# Fitting a nanobody to an acidic helical face of YALI0F30899p

The site on YALI0F30899p, a protein from Yarrowia, posed a problem of mixed chemistry. Its largely helical surface placed hydrophobic side chains among aspartates, glutamates and glutamines, so a binder had to cover the nonpolar groups while leaving their polar neighbors either water or a bonding partner. All structures and binding effects described here came from computation, not experiment.

Target sequence: MTHHKNNNKDNHDDELYIEVYQKYLEKAQRLIDEHKVLVVALSWSDACEEIKTCLQTIKGELEPFYLELDKEEAMDRVELQKAFVEITSSNAIPSVFVKGKHIGSGEEVMELFHDKKLSEVLAKAGVELPK

Starting nanobody sequence: QVQLVESGGGLVQAGGSLRLSCAASGFTSSIYLFAWFRRAPGKEREFVAAIANRSGITFYTDSVKGRFTISRDHAKNTVSLQMNSLRPEDTAVYYCAAKDLRKSSGNKFDYWGQGTRVTVSA

Structure prediction before any mutation:
Amino acid sequence: MTHHKNNNKDNHDDELYIEVYQKYLEKAQRLIDEHKVLVVALSWSDACEEIKTCLQTIKGELEPFYLELDKEEAMDRVELQKAFVEITSSNAIPSVFVKGKHIGSGEEVMELFHDKKLSEVLAKAGVELPK
Amino acid sequence: QVQLVESGGGLVQAGGSLRLSCAASGFTSSIYLFAWFRRAPGKEREFVAAIANRSGITFYTDSVKGRFTISRDHAKNTVSLQMNSLRPEDTAVYYCAAKDLRKSSGNKFDYWGQGTRVTVSA
């Protein structure tokens, strides 16, 4: 017999991975709840730069938190992305949350902006804007 | 509240197949994980398989990988476990379970079914 048999350390137990999945889902939900505006982003993405520019034009103190997934440690990047897919049913990046509510993908938010509806949507979500 | 009801258990010969179904009812919108556990006679309940409700990511214990398939039907609000190449050691009561995103963050599942018995004869 020349075959080497792995121990449990070499075969990842999916049950342990369930606990990791739950932990990152809870972390993602905390990020959503803790920030008035959360943008799930990639620092190199033109679409994400578009969202940054767009949100900077909105009068008021939005103070968006940009979660740049590419700057997270590798495990956090992968597991947080899975968690946001579970929360939103979408793998779109950027993805924008306001006061705990998923407003949409970057494309959807930019469409609202071009249609001059974004400030109204932010107000309906509970963001106070200058008159 | 969520209610889970299993069905599809029975007696099958080794090498055979069986499909378990779990009907979920009640307020399931915050459920993020469905799972199957099993309890063999004289043993503790053990994890078998799980599926993330929305993302569809699946998880399996090593002894069932390649033989069992968990699936989710959103239209029927069911979770199924297709069990192929059954072995006598798969004999157990199988339980459907679910985790709610808004409840405990521990390793406990929040809702449990009553179980369905599977017997695999040699």
């Amino acid at each position: 017999m020349t075959h080497h048999k792995n121990n449990n350390k070499d075969n990842h137990d999916d049950e342990l991975y369930i606990e990791v999945y739950q932990k990152y889902l809870e972390k993602a939900q905390r990020l959503i709840d803790e920030h008035k505006v959360l943008v799930v982003a990639l620092s190199w993405s033109d679409a994400c730069e578009e969202i940054k520019t767009c949100l900077q034009t909105i009068k008021g103190e939005l103070e968006p938190f940009y979660l740049e997934l590419d700057k997270e440690e590798a495990m956090d990047r992968v597991e947080l992305q899975k968690a946001f897919v579970e929360i939103t049913s979408s793998n779109a990046i950027p993805s924008v949350f306001v006061k705990g509510k998923h407003i949409g993908s970057g494309e959807e938010v930019m469409e609202l902006f071009h249609d001059k509806k974004l400030s109204e949507v932010l107000a309906k979500a509970g963001v106070e804007l200058p008159k | 509240q969520v209610q889970l009801v299993e069905s599809g258990g029975g007696l099958v010969q080794a090498g055979g197949s069986l499909r378990l179904s779990c009907a979920a009812s009640g307020f399931t919108s915050s459920i993020y994980l469905f799972a199957w556990f099993r309890r063999a006679p004289g043993k503790e309940r053990e994890f078998v398989a799980a599926i993330a409700n929305r993302s569809g990511i699946t998880f399996y214990t090593d002894s069932v990988k390649g033989r069992f398939t968990i699936s989710r039907d959103h239209a029927k609000n069911t979770v199924s476990l297709q069990m192929n190449s059954l072995r006598p050691e798969d004999t157990a009561v199988y339980y459907c379970a679910a985790k709610d995103l808004r409840k405990s963050s521990g390793n406990k599942f929040d809702y449990w079914g009553q179980g369905t018995r599977v017997t695999v004869s040699a």

Residues were numbered sequentially along each chain, not by an antibody scheme. Each step made one mutation in the template, meaning the best nanobody design up to that point.

## CDR2 and CDR3 around the target's Tyr21 and Leu25

The first step, isoleucine 57 to glutamate in CDR2, was computed to be unfavorable. The binder's Ile57 had rested against the target's Lys82, whereas the variant could not be placed on the target with confidence. A glutamate might seem a natural partner for lysine, but much of a lysine side chain is hydrocarbon, and nonpolar contact may have mattered more here than charge. Isoleucine stayed.

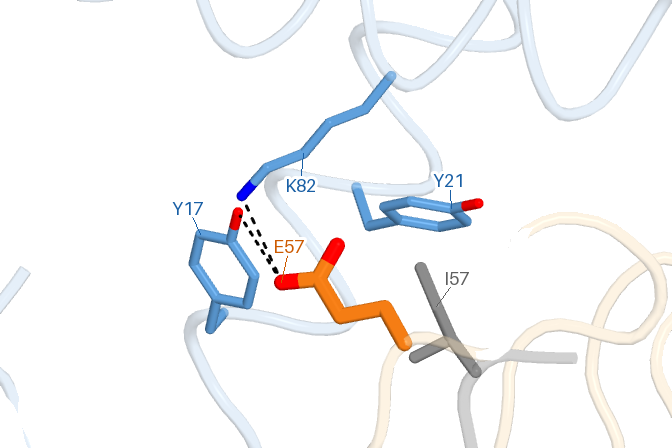
Isoleucine 57 to glutamate, with the old side chain in gray, the new one in orange and the target's Tyr17, Tyr21 and Lys82 in blue. In every panel, a dashed line is a polar contact in that particular model; only those that persist from model to model count as bonds in the text.

With leucine 101 to asparagine in CDR3, predicted binding was much weaker. The leucine had only grazed the target's Leu25 and Gln29, yet no reliable binding mode emerged without it. An amide may have been a poor neighbor for Leu25, although such light contact did not explain so large a loss. The mutation was dropped.

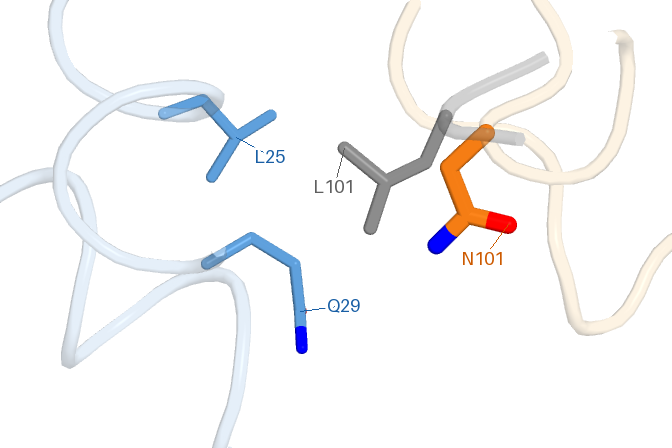
Leucine 101 to asparagine, with the variant overlaid on the template's pose beside the target's Leu25 and Gln29.

Changing alanine 52 to arginine in CDR2 made the modelled interface deteriorate sharply. The alanine's methyl group had sat against the target's Tyr21, and the arginine variant had no dependable placement. A long, charged side chain probably could not fit that space, even with acidic target residues nearby, and the template kept Ala52.

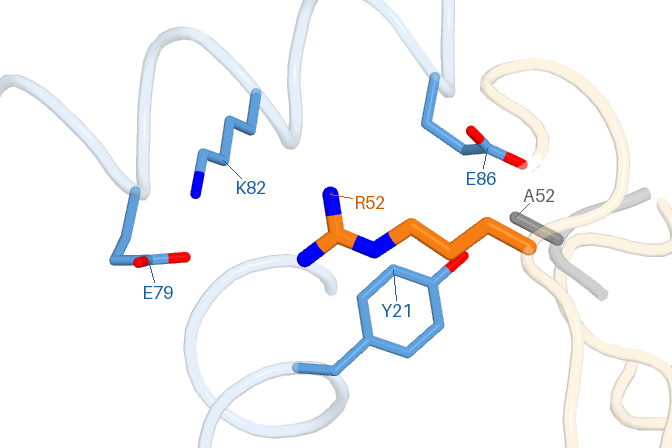
Alanine 52 to arginine, shown with the target's Tyr21, Glu79, Lys82 and Glu86.

Back in CDR3, leucine 101 to tyrosine was expected to give a much weaker binder. The leucine's light touch on the target's Leu25 and Gln29 gave way to an uncertain complex. Since a small amide and a large aromatic ring had both fared badly, the position may have needed leucine's aliphatic shape, perhaps to support the loop. Leu101 was retained.

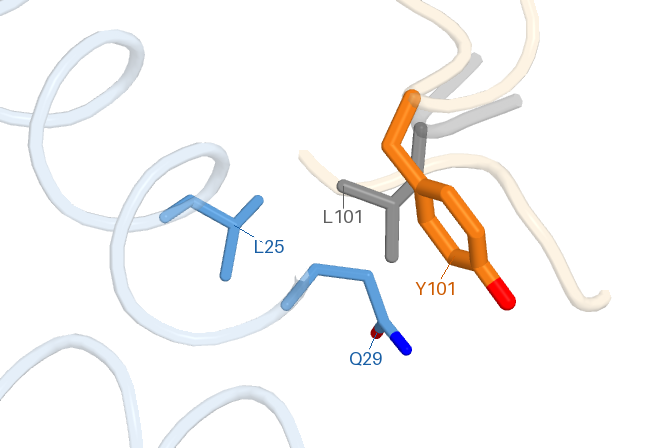
Leucine 101 to tyrosine, beside the target's Leu25 and Gln29.

## CDR1 beside the target's Ile18

Leucine 33 to valine in CDR1 was computed to be strongly unfavorable and was set aside. The binder's Leu33 had just reached the target's Ile18, and the variant found no convincing position on the target. Valine is also hydrophobic, but it is shorter and branches nearer the backbone, which suggested that reach or shape mattered.

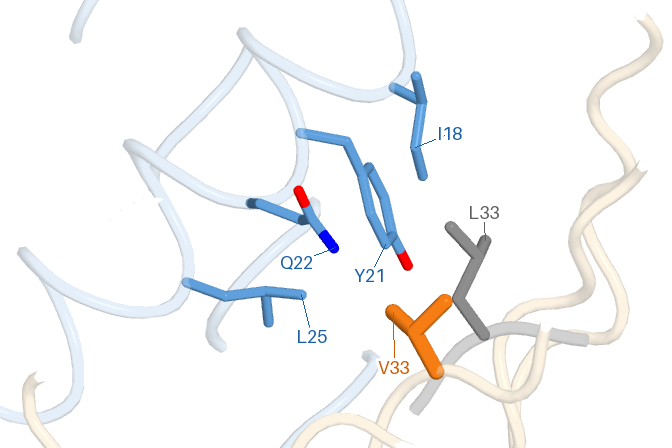
Leucine 33 to valine, shown with the target's Ile18, Tyr21, Gln22 and Leu25.

Predicted binding was also far weaker for leucine 33 to alanine. Again the marginal contact with the target's Ile18 was replaced by an unreliable model. That contact alone seemed too small to account for the result, so the leucine may also have braced the nanobody's own binding surface. The template was unchanged.

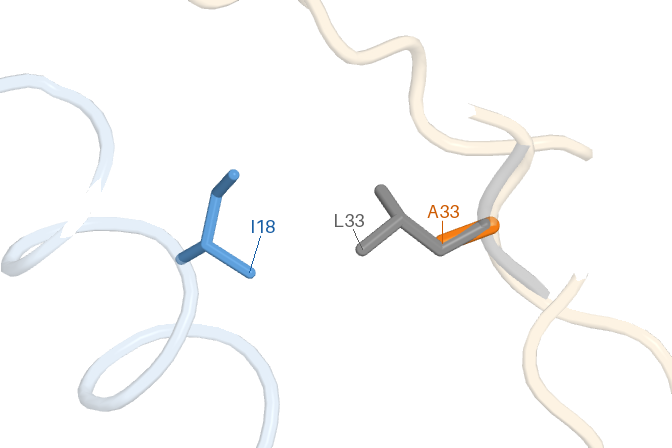
Leucine 33 to alanine, with the variant superimposed on the template's pose near the target's Ile18.

## The loops facing the target's Glu86 and Gln22

The modelled interface improved with serine 55 to alanine in CDR2. The serine's hydroxyl had formed hydrogen bonds to the target's Tyr21 and Glu86. Alanine gave these up but kept both the backbone hydrogen bond to Glu86 and the packing against it. Elsewhere, the binder's Arg54 and Asp62 gained contact with the target's Ser89 and Asn11, respectively. A hydroxyl must shed water to enter an interface, and its bonds here may not have repaid that cost. The Ala55 variant became the template.

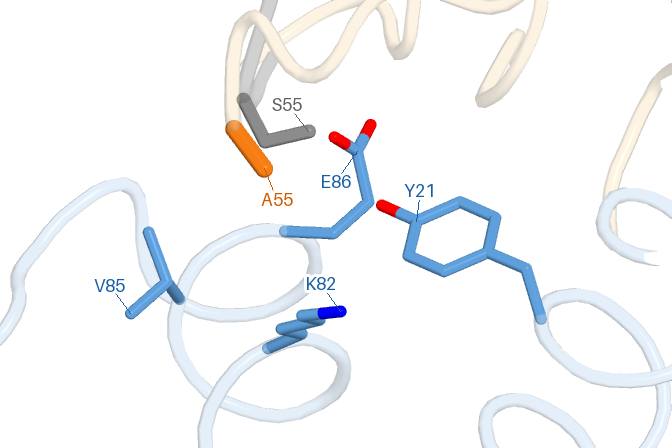
Serine 55 to alanine, among the target's Tyr21, Lys82, Val85 and Glu86.

On this new template, lysine 99 to leucine in CDR3 made predicted binding much weaker. The lysine had donated a hydrogen bond to the target's Gln22, which a leucine side chain cannot do, and the variant's placement was uncertain. Leaving the glutamine without that polar partner was a plausible cause. Lys99 stayed.

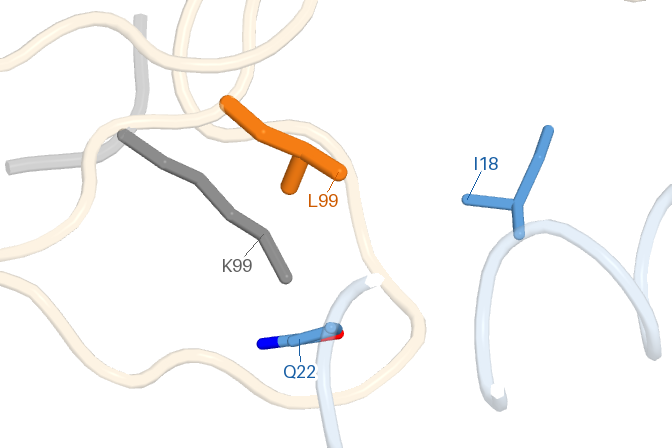
Lysine 99 to leucine, near the target's Ile18 and Gln22.

Asparagine 53 to valine in CDR2 was computed to be highly unfavorable. In the template the asparagine only brushed the target's Glu86, and valine did the same. However, the nanobody shifted: its Arg54 lost a hydrogen bond and packing with the target's Ser89, and its Asp62 parted from the target's Asn11. Asparagine tolerates backbone angles that valine resists, so the mutation may have distorted the loop. It was not kept.

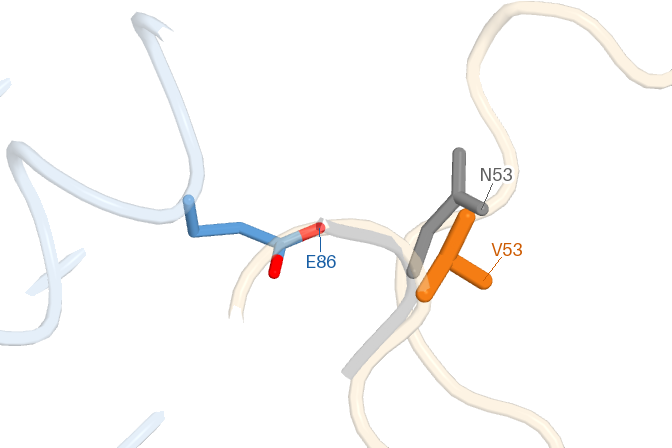
Asparagine 53 to valine, beside the target's Glu86.

A far weaker binder was expected from alanine 52 to leucine. Where alanine had fitted against the target's Tyr21, leucine left no trustworthy bound arrangement. With both a charged and a hydrophobic replacement disfavored, bulk was the likeliest shared problem, and Ala52 remained.

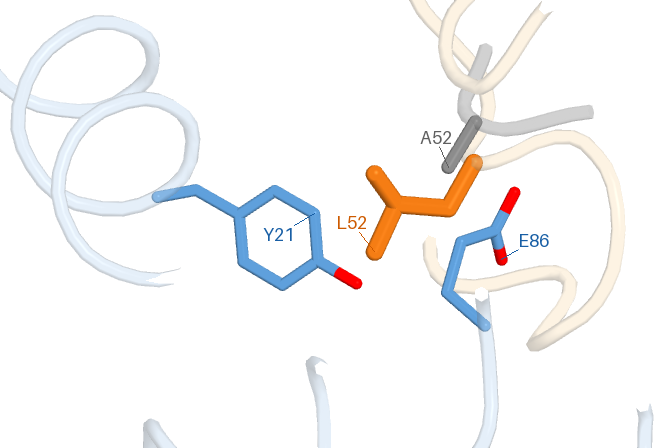
Alanine 52 to leucine, shown with the target's Tyr21 and Glu86.

## CDR1 along the target helix from Ile18 to Leu25

Tyrosine 32 to phenylalanine in CDR1 made predicted binding stronger. The tyrosine had lain against the target's Gln22, Leu25 and Glu86, but its original hydrogen bond to Gln22 was already absent from the template. Phenylalanine kept that packing and extended it to the target's Tyr21. The binder's Leu33 also settled against the target's Ile18, and Ala55 against the target's Val85, while the contacts of the binder's Arg54 with Ser89 and Asp62 with Asn11 disappeared. Removing the hydroxyl may have allowed closer nonpolar packing that outweighed those peripheral losses. Phe32 joined Ala55 in the template.

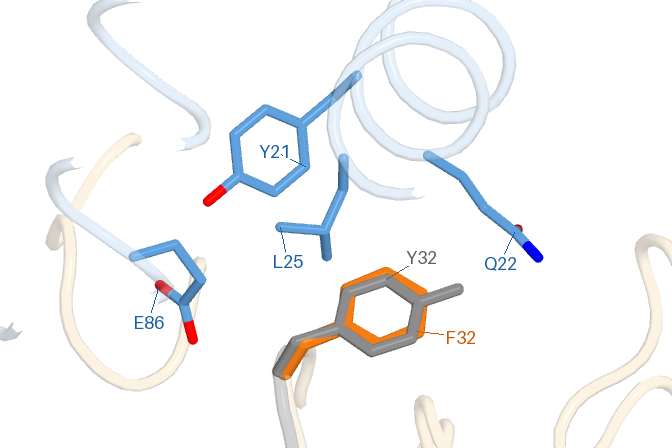
Tyrosine 32 to phenylalanine, among the target's Tyr21, Gln22, Leu25 and Glu86.

At the adjacent position, leucine 33 to glycine caused the modelled interface to deteriorate severely. The leucine now lay against the target's Ile18, and without its side chain the complex could not be modelled confidently. Glycine probably left a gap and loosened the backbone. As with valine and alanine, a shorter residue seemed unable to fill the space, so Leu33 was kept.

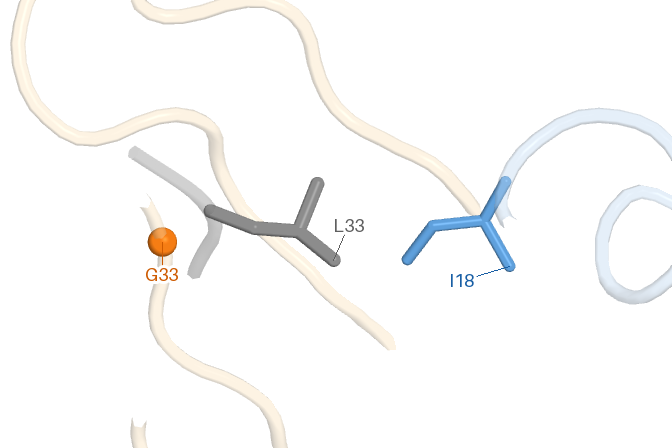
Leucine 33 to glycine, next to the target's Ile18.

## CDR3 at the rim of the interface

Asparagine 107 to glycine left predicted binding about the same. The asparagine had skimmed the target's Glu19, and glycine made no lasting contact with the target. The side chain apparently contributed little, and with nothing gained the template retained Asn107.

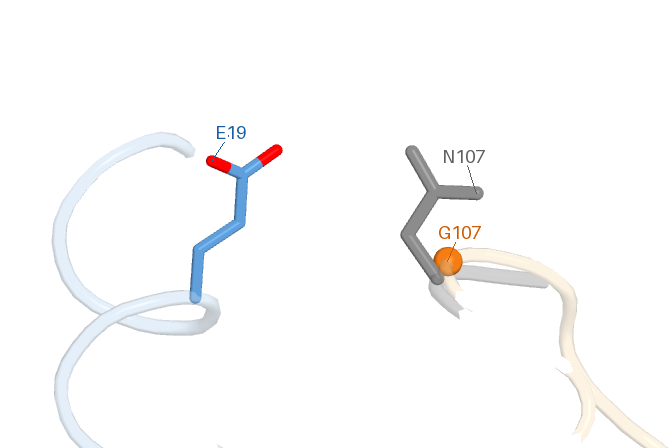
Asparagine 107 to glycine, near the target's Glu19.

The step from phenylalanine 109 to tyrosine was computed to be favorable. The phenylalanine had made no consistent contact with the target, and tyrosine only just reached the target's Ile18. These contacts did not explain the gain, though the added hydroxyl might have helped position CDR3. Tyr109 was carried forward.

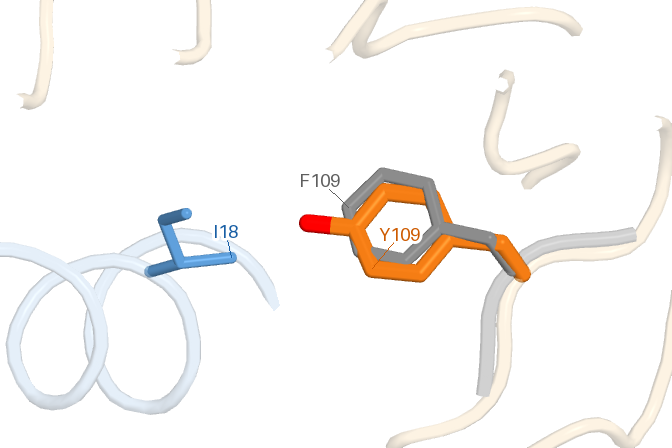
Phenylalanine 109 to tyrosine, shown with the target's Ile18.

## CDR2 and the framework near the target's Asp14

For phenylalanine 59 to lysine in CDR2, predicted binding was far weaker. The ring had spanned the target's Asp14, Tyr17, Ile18 and Tyr21. Lysine still touched Asp14 and Tyr17 and formed a salt bridge with Asp14, but it no longer covered Ile18 or Tyr21. The target's Asp14 also lost its salt bridge to the binder's Lys65 and its hydrogen bond to the backbone of the binder's Tyr60. Meanwhile, the binder's Phe47 exchanged the target's Glu15 for Asp14, Lys99 met the target's Ile18, and Asp62 came close to the like charge of the target's Asp10. The new ion pair thus appeared merely to replace an existing one, at the price of broad aromatic packing. Phe59 stayed.

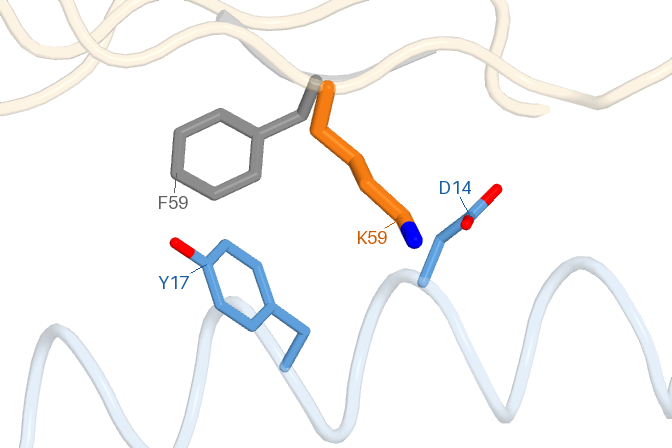
Phenylalanine 59 to lysine, with the template overlaid on the variant's pose beside the target's Asp14 and Tyr17.

## The interface as a whole

The best design combined serine 55 to alanine, tyrosine 32 to phenylalanine and phenylalanine 109 to tyrosine. It was expected to be a much stronger binder than the starting nanobody, and its interface was modelled with confidence.

Final nanobody sequence: QVQLVESGGGLVQAGGSLRLSCAASGFTSSIFLFAWFRRAPGKEREFVAAIANRAGITFYTDSVKGRFTISRDHAKNTVSLQMNSLRPEDTAVYYCAAKDLRKSSGNKYDYWGQGTRVTVSA

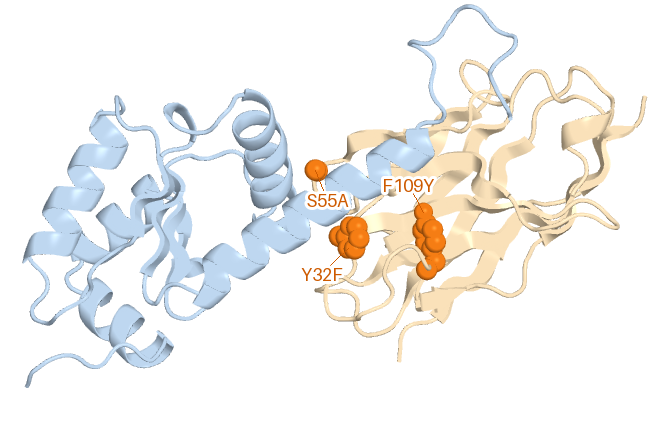
The final complex, with the target in pale blue, the binder in pale orange and the side chains that differ from the start as orange spheres.

The predictions favored a closely fitted nonpolar cover over the target's Tyr17, Ile18, Tyr21 and Leu25. On the binder, this meant phenylalanines at 32 and 59, leucines at 33 and 101, isoleucine at 57 and a side chain as small as alanine at 52. Alanine was also preferred to serine at 55, beside the target's Val85 and Glu86, and tyrosine to phenylalanine at 109, for reasons that remained unclear.

Around that cover, the favored model supplied specific polar partners. The target's Gln22 bonded to the binder's Lys99 and Gly106 backbone. The target's Glu86 engaged the backbones of the binder's Arg54 and Ala55 and the charge of Arg54, while the target's Asp14 paired with the binder's Lys65 and Tyr60 backbone.

The changes to avoid in the binder, according to the predictions, were enlarging Ala52, shortening Leu33, placing valine at 53, removing the hydrogen bond donor at 99 and exchanging Leu101 for asparagine or tyrosine. Trading nonpolar packing at 57 or 59 for a charge was likewise disfavored, even with an opposite charge close by on the target.